Edits to a nanobody modelled against GlpE

The starting design is a nanobody that lies across a helix and neighbouring loops of the thiosulfate sulfurtransferase GlpE, using both its framework and its binding loops (CDRs). No experimental measurements are involved: the structures and binding effects are all computational predictions. Residues are numbered sequentially along each chain, without an antibody numbering scheme.

Target sequence: MKTPHDLVLAAKQTVLEIPIDKAPAVIAQNDVLIDVREAEEFQSGHLPGAIHMSRGMLEFKLAANPQYQSRDLKITLYCKTSGRAALCAQSLKEMGYSHVSSIAGGFDAWQAAGFHVEKPVAPSFD

Starting design: EVQLVESGGGVVQPGGSLRLSCVASRIDFSSSLSAWYRQTPGNQRDWLATITYNGRTYYADSVKGRFTVSRDNAKNTVYLQMNSLRPEDTALYYCRDFSRNYWGQGTLVTVSS

Predicted complex (target, then binder):
Amino acid sequence: MKTPHDLVLAAKQTVLEIPIDKAPAVIAQNDVLIDVREAEEFQSGHLPGAIHMSRGMLEFKLAANPQYQSRDLKITLYCKTSGRAALCAQSLKEMGYSHVSSIAGGFDAWQAAGFHVEKPVAPSFD
Amino acid sequence: EVQLVESGGGVVQPGGSLRLSCVASRIDFSSSLSAWYRQTPGNQRDWLATITYNGRTYYADSVKGRFTVSRDNAKNTVYLQMNSLRPEDTALYYCRDFSRNYWGQGTLVTVSS
């Protein structure tokens, strides 16, 4: 019988986790930064440059948008800590994305490292 | 609207120096993540350097030791100081701000004798 922790440990064996101290450089080098948390988490604050695709919708949103369909796309994922992002990264590798990484420690590690946290821009007034 | 404007490009001899500037309207660079890139025709943009809002810097191996990214919060400007320029540094140079995933229009640097 497998627990969620067992699934995450297995996923992490095949997923490139980026140490938080290197995350700003990796985000800048990669093509897209995706926050796989729930919408309320994203609205309360997210990494600069992140777009939102919840874990439950990630594979479908990537498949539906031509901008994200190339399997050479360099994707960085994060969640609150590490579990959801690891599972997502494994799923994307099964879909054939060859350049998928996740941020070790996720949003919490980013915030604890003292990096900037952003909120979504309100519509209509920029 | 938000606009990023790069400047400081031009023609320079090998071994020369240039300082590129990136000025933004309606974005506060002191609270943002910013980066410099360059692009030659027919190629993807190459990442060069990143500066965090706390002033931490990161560099691509190809430019480490020659290029320096910095920020002047009073002028709301991010700089790329380029020293010991080589012909392979010839490219269109872009700044990017991650608060809105915005790119500037680029400034051309040509390194030739």

On the framework, the binder's Tyr37 hydrogen-bonds to the backbone of target Ala28, and its Trp47 rests against target Ala25, Ala28 and Gln29. CDR2 covers target Pro24 and reaches the loop from Gly114 to His116, where CDR1 adds a hydrogen bond. CDR3 spans target Ile27, Ala28, Pro48, Gly49 and Glu118. Each candidate carries edits to the binder and is compared with the incumbent, the best design up to that point.

The first candidate carries T52E in CDR2, and the modelled interaction gets much weaker. Thr52 sits against the rings of target Pro24 and Phe115, whereas the glutamate variant has no reliable placement on the target. A longer, charged side chain probably fits poorly between these nonpolar surfaces. The starting design remains the incumbent.

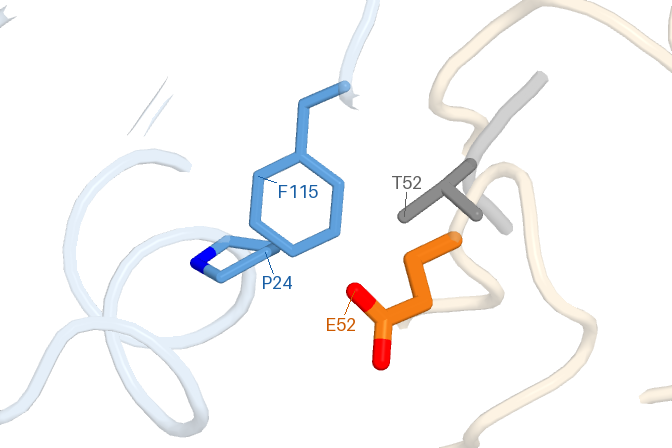
T52E beside target Pro24 and Phe115, with the old side chain in gray, the new one in orange and target residues in blue. These views use one predicted model apiece and draw its polar contacts as dashes; the text goes by what most predictions agree on, which may be fewer bonds.

With R96S in CDR3, the modelled interaction also becomes far weaker, and the edit is dropped. Arg96 only grazes target Ala28, so its contacts do not explain why the serine variant cannot be placed with confidence. The arginine may support the binder's own loop.

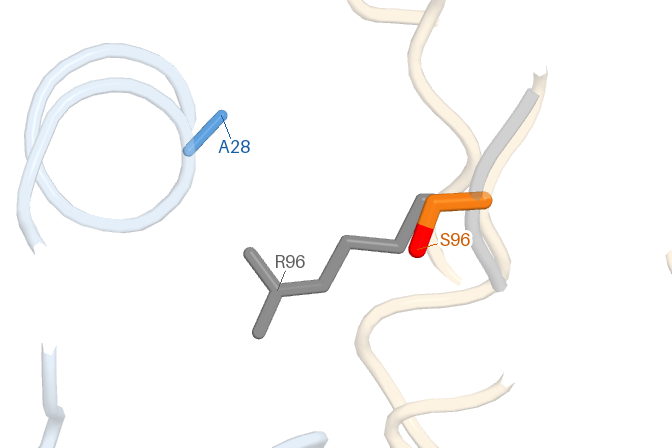
R96S near target Ala28, with the variant laid onto the earlier design's pose.

Combining Y58F in CDR2 with F98L in CDR3 weakens the modelled interaction sharply. Tyr58 lies on target Pro24 and Ala25 and hydrogen-bonds to the backbone of Asp21. Phe98 covers target Ile27, Ala28 and Pro48, and its backbone pairs with that of Gly49. The edits remove a hydroxyl and an aromatic ring, respectively, but with no dependable pose neither can be singled out. Both are discarded.

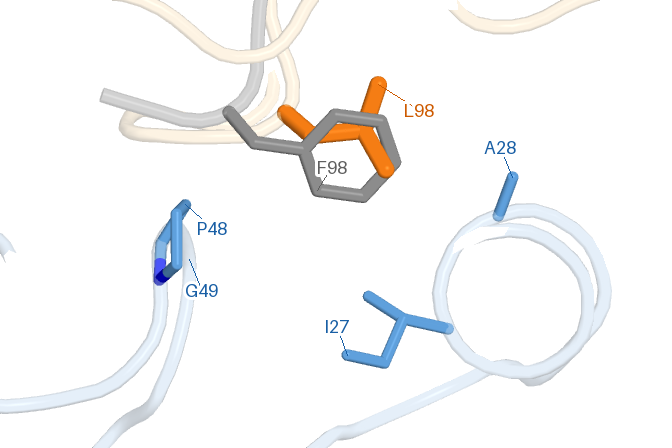
F98L with target Ile27, Ala28, Pro48 and Gly49.

The next candidate pairs R56Y in CDR2 with R100Y in CDR3, and its modelled interaction is much weaker. Arg56 merely brushes target Asp21 and Phe115, and Arg100 has no lasting target contact. Two positive charges give way to bulky rings, yet the contacts offer little explanation for the uncertain binding mode that follows. The incumbent stays.

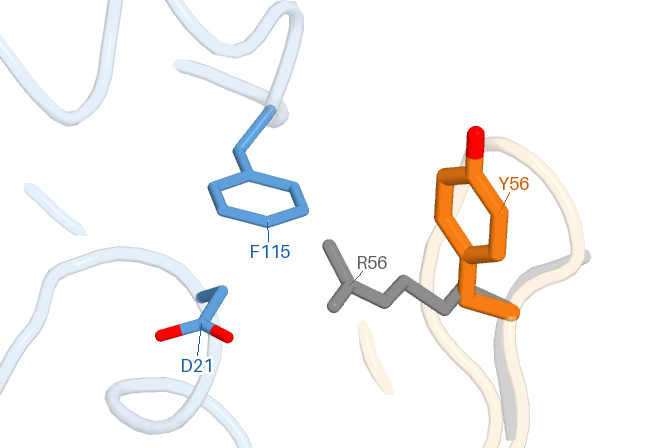
R56Y near target Asp21 and Phe115, with the variant laid onto the earlier design's pose.

F98V and R100P, both in CDR3, leave the modelled interaction far weaker and are set aside. Valine offers less surface than Phe98 presents to target Ile27, Ala28 and Pro48, while proline restricts the backbone at a position with no stable contact. Either could disturb the loop, and no trustworthy complex emerges to separate them.

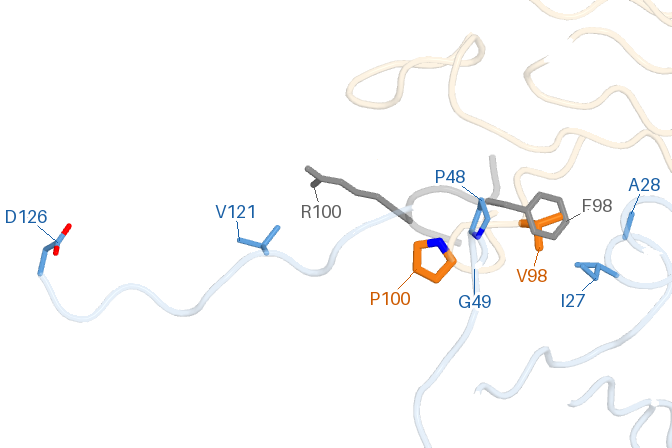
F98V and R100P with target Ile27, Ala28, Pro48, Gly49, Val121 and Asp126.

A large weakening of the modelled interaction follows N54L and Y58G in CDR2. Leucine lacks the amide of Asn54, which hydrogen-bonds to the backbone of target Gly114, and glycine removes the whole side chain that covers target Pro24 and Ala25 and reaches Asp21. These losses may together account for the absence of a credible pose. Neither edit is kept.

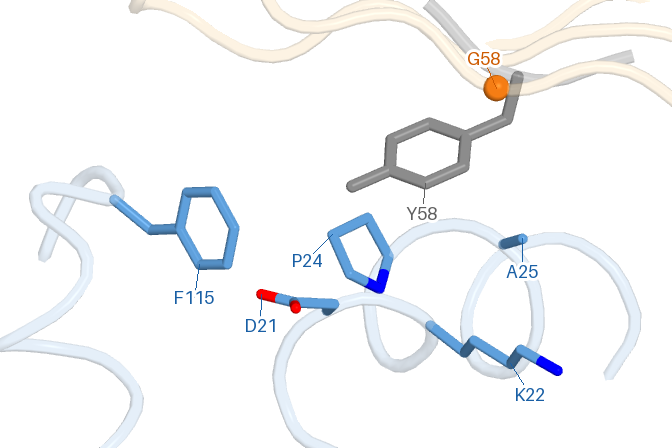
Y58G with target Asp21, Lys22, Pro24, Ala25 and Phe115.

With Y53H alone in CDR2, the modelled interaction gets much stronger. Tyr53 simply rests on target His116. The histidine keeps that contact, adds packing against target Phe115, and forms hydrogen bonds to the backbone of Gly114 and His116. Its smaller ring, whose nitrogens can donate or accept hydrogen bonds, appears better matched to this loop's mix of aromatic side chains and exposed backbone. This candidate becomes the incumbent.

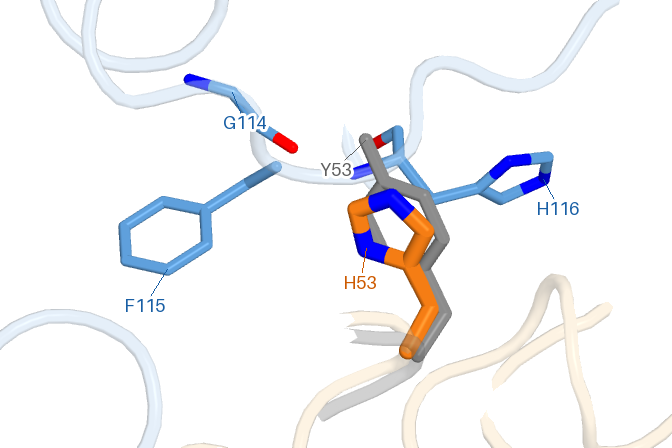
Y53H with target Gly114, Phe115 and His116.

L33F in CDR1 makes the modelled interaction weaker. Leu33 lies against target Pro48, whereas phenylalanine meets target Pro24 and Trp110 instead. The larger, more rigid side chain finds nonpolar partners but presumably fits the space less well, and the incumbent keeps its leucine.

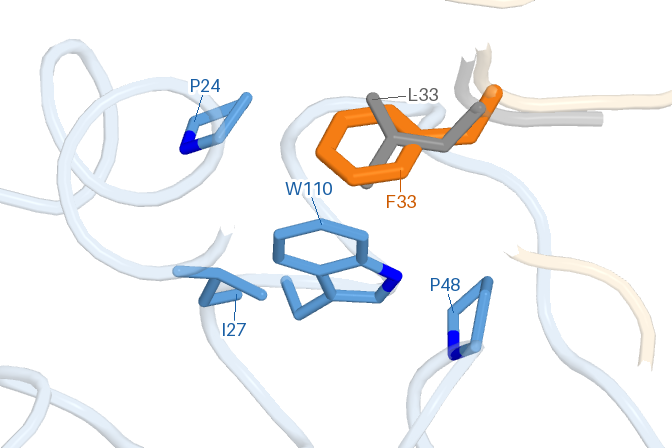
L33F among target Pro24, Ile27, Pro48 and Trp110.

After R100L in CDR3, the modelled interaction is essentially unchanged. In the incumbent, Arg100 now touches target Val121 and hydrogen-bonds through its backbone to Glu118. Leucine holds neither contact, which suggests that they contribute little and that the charge here is dispensable. The edit is not adopted.

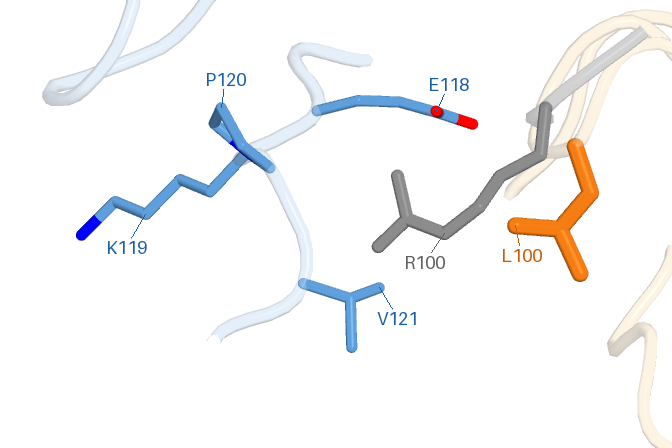
R100L near target Glu118, Lys119, Pro120 and Val121.

S32T in CDR1 together with R96T in CDR3 gives a much weaker modelled interaction, and the incumbent stands. Ser32 has no persistent target contact and Arg96 only skims target Ala28, so lost contacts do not account for the unreliable pose. The result resembles that of R96S and is consistent with a structural role for the arginine, although S32T may also contribute.

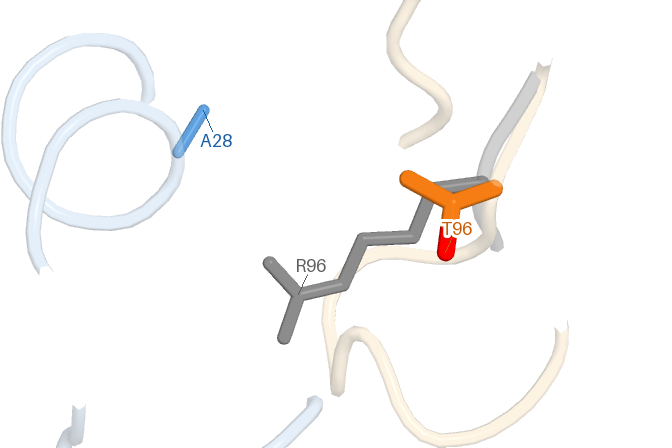
R96T near target Ala28, with the variant laid onto the earlier design's pose.

The modelled interaction with S31N in CDR1 and F98I in CDR3 gets stronger. Asn31 packs against target His116, replacing a hydrogen bond from the backbone of Ser31. Ile98 retains only the contact with target Ala28, giving up those with Ile27, Pro48 and Gly49, including the backbone pairing. Meanwhile, the binder's Ser99 recovers the hydrogen bond to target Glu118 seen in the starting design. CDR3 may settle more comfortably, but the contacts do not fully explain the gain, and neither edit can be credited alone. Both pass into the new incumbent.

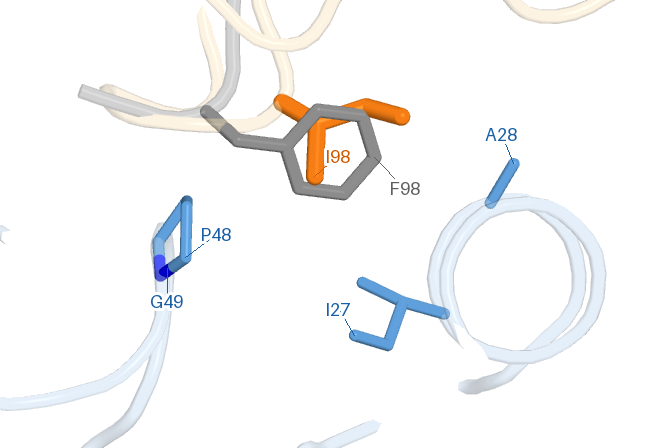
F98I with target Ile27, Ala28, Pro48 and Gly49.

L33F is tried on this incumbent, and the modelled interaction again gets weaker. This time phenylalanine keeps the leucine's contact with target Pro48 and adds Pro24 and Ile27, while the binder's Asn54 gains a hydrogen bond to the backbone of target Gly114. However, the binder's Thr50 loses target Pro24 and its His53 loses target Phe115. The bulkier ring seems to make its contacts at its neighbours' expense, and Leu33 is retained.

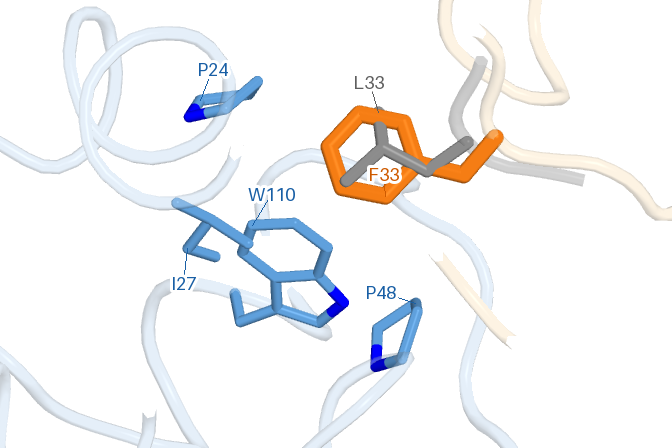
L33F with target Pro24, Ile27, Pro48 and Trp110.

Y58W in CDR2 leaves the modelled interaction about the same. Like tyrosine, tryptophan covers target Pro24 and Ala25 and hydrogen-bonds to the backbone of Asp21. It trades packing on Asp21 for packing on target Phe115, while the binder's Thr52 loses contact with Pro24. Either aromatic hydrogen-bond donor appears to serve, and the incumbent keeps Tyr58.

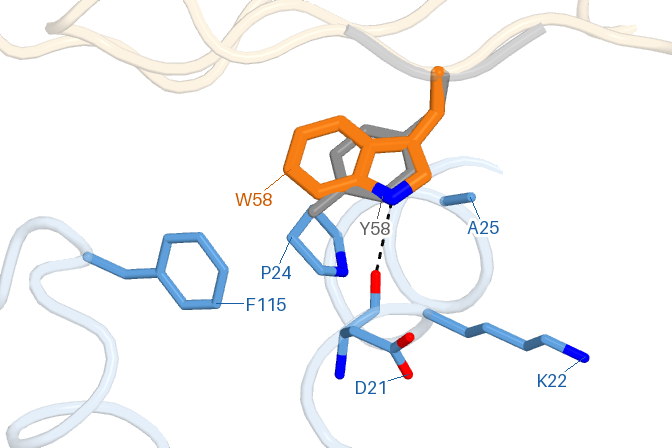
Y58W with target Asp21, Lys22, Pro24, Ala25 and Phe115.

G55S, also in CDR2, makes no appreciable difference to the modelled interaction. Neither glycine nor serine stays in contact with the target, and the loop apparently has room for a small side chain. The edit is not carried forward.

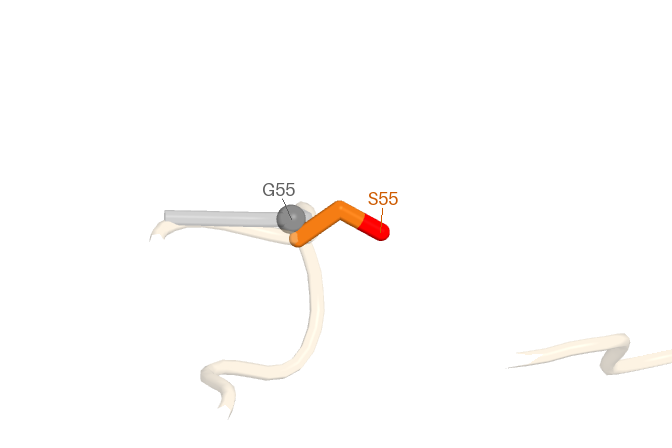
G55S, with no target residue close enough to be drawn.

The candidate with L33A in CDR1 and H53V in CDR2 has a far weaker modelled interaction and is rejected. In the incumbent, Leu33 rests on target Pro48, and His53 packs against target Phe115 and His116. Shrinking both side chains plausibly leaves too little surface to hold the binder in a defined position, though the share of each edit is unknown.

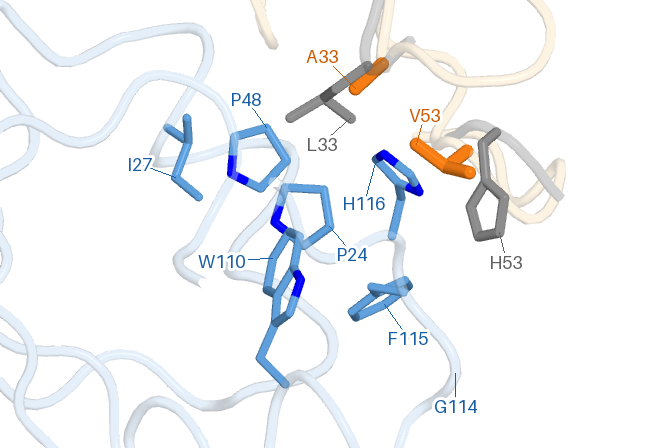
H53V and L33A with target Pro48, Phe115, His116 and nearby residues, the variant laid onto the earlier design's pose.

With T52S in CDR2 and S99N in CDR3, the modelled interaction holds roughly level. Ser52, a methyl group smaller, keeps target Phe115 but loses Pro24. Asn99 preserves the hydrogen bond to target Glu118, adds packing on Pro48 and Glu118, and pairs its backbone with that of Gly49. Elsewhere, the binder's His53 gains a hydrogen bond to the backbone of target His116, and its Tyr58 loses the one to target Asp21. Gains and losses may cancel, and the incumbent is unchanged.

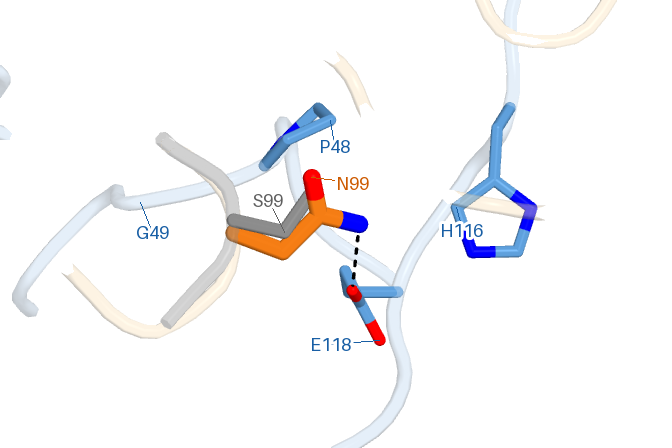
S99N with target Pro48, Gly49, His116 and Glu118.

N54D and Y58W together in CDR2 likewise have little effect on the modelled interaction. Asn54 only brushes target Gly114 and Phe115 in the incumbent, and aspartate just reaches Gly114, so the added charge probably stays at the margin. Trp58 again keeps target Pro24, Ala25 and the Asp21 hydrogen bond while extending to Phe115. The binder's Arg56 gains a hydrogen bond to the backbone of target Gly114, but the candidate does not displace the incumbent.

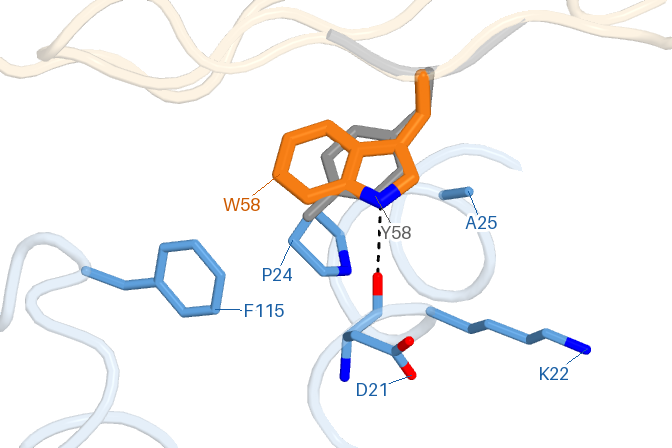
Y58W beside target Asp21, Lys22, Pro24, Ala25 and Phe115.

When N31D in CDR1 is combined with I98K in CDR3, the modelled interaction gets much weaker. Asp31 leaves target His116 and only grazes Glu118. Lys98 replaces nonpolar packing on target Ala28 with hydrogen bonds to the backbone of Ile27, Ala28 and Asn30, and the binder shifts. Its Trp47 and Thr50 now hydrogen-bond to the Ala28 backbone, with Thr50 also packing there, but they lose target Ala25 and Pro24, respectively. The binder's Tyr37 loses its own bond to Ala28. The new polar contacts seem a poor exchange for the original seating on the helix, although either charge could cause the shift. Both edits are dropped.

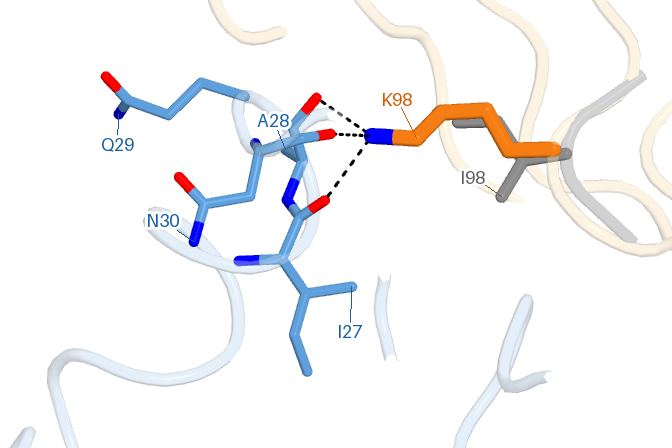
I98K with target Ile27, Ala28, Gln29 and Asn30, the old binder laid onto the new pose.

S99T in CDR3 leaves the modelled interaction much as it is. Threonine gives up the serine's hydrogen bond to target Glu118, packs on Pro48 and Glu118, and makes a backbone hydrogen bond with Gly49. The exchange appears even, and Ser99 stays.

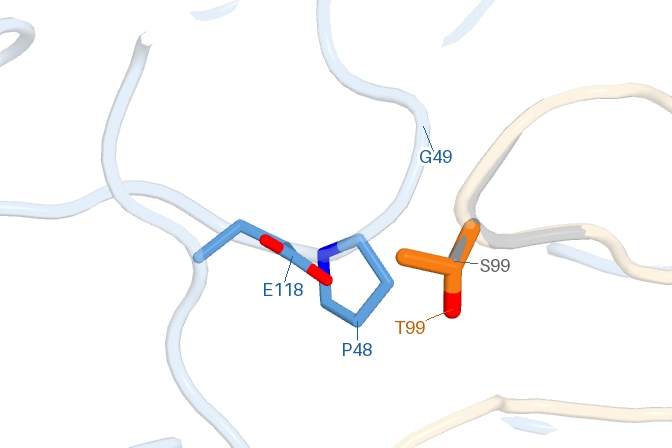
S99T with target Pro48, Gly49 and Glu118.

The best design overall carries Y53H, S31N and F98I. Its modelled interaction is much stronger than that of the starting design, and its interface is predicted with confidence.

Final design: EVQLVESGGGVVQPGGSLRLSCVASRIDFSNSLSAWYRQTPGNQRDWLATITHNGRTYYADSVKGRFTVSRDNAKNTVYLQMNSLRPEDTALYYCRDISRNYWGQGTLVTVSS

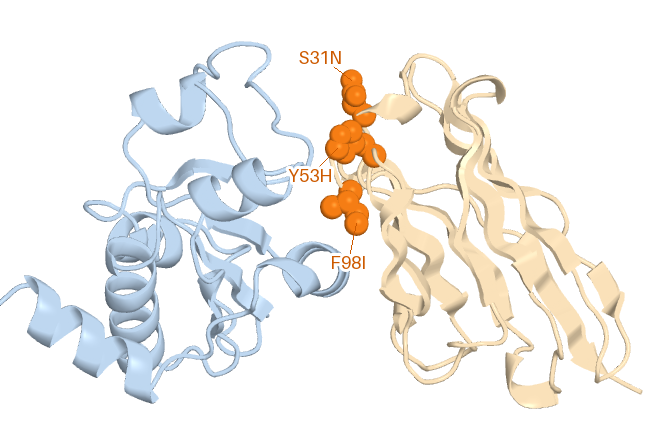
The whole final complex, with the target in pale blue, the binder in pale orange and side chains that differ from the start as orange spheres.

Against GlpE, the predictions favor a binder that packs on the helix from Asp21 to Gln29 while reaching the loops around Pro48 and His116. The binder's Tyr37, Trp47 and Thr50 hold the helix, together with tyrosine or tryptophan at position 58, which supplies both a ring and a hydrogen-bond donor. Histidine at binder position 53, facing target Phe115 and His116, is the clearest single predicted gain. Asn31 and Ile98 are favored as a pair, packing on target His116 and Ala28, respectively. Binder position 33 suits leucine against target Pro48, position 52 a small uncharged side chain, and position 99 a small polar one near target Glu118. Positions 54, 55 and 100 tolerate some variation.

The predictions disfavor glutamate at binder position 52, phenylalanine at 33, charges introduced together at 31 and 98, and shrinking 33 and 53 together. They also favor keeping Arg96 despite its slight contact with the target. Additional contacts alone are a poor guide here, especially when they displace the packing on target Pro24 and Ala25.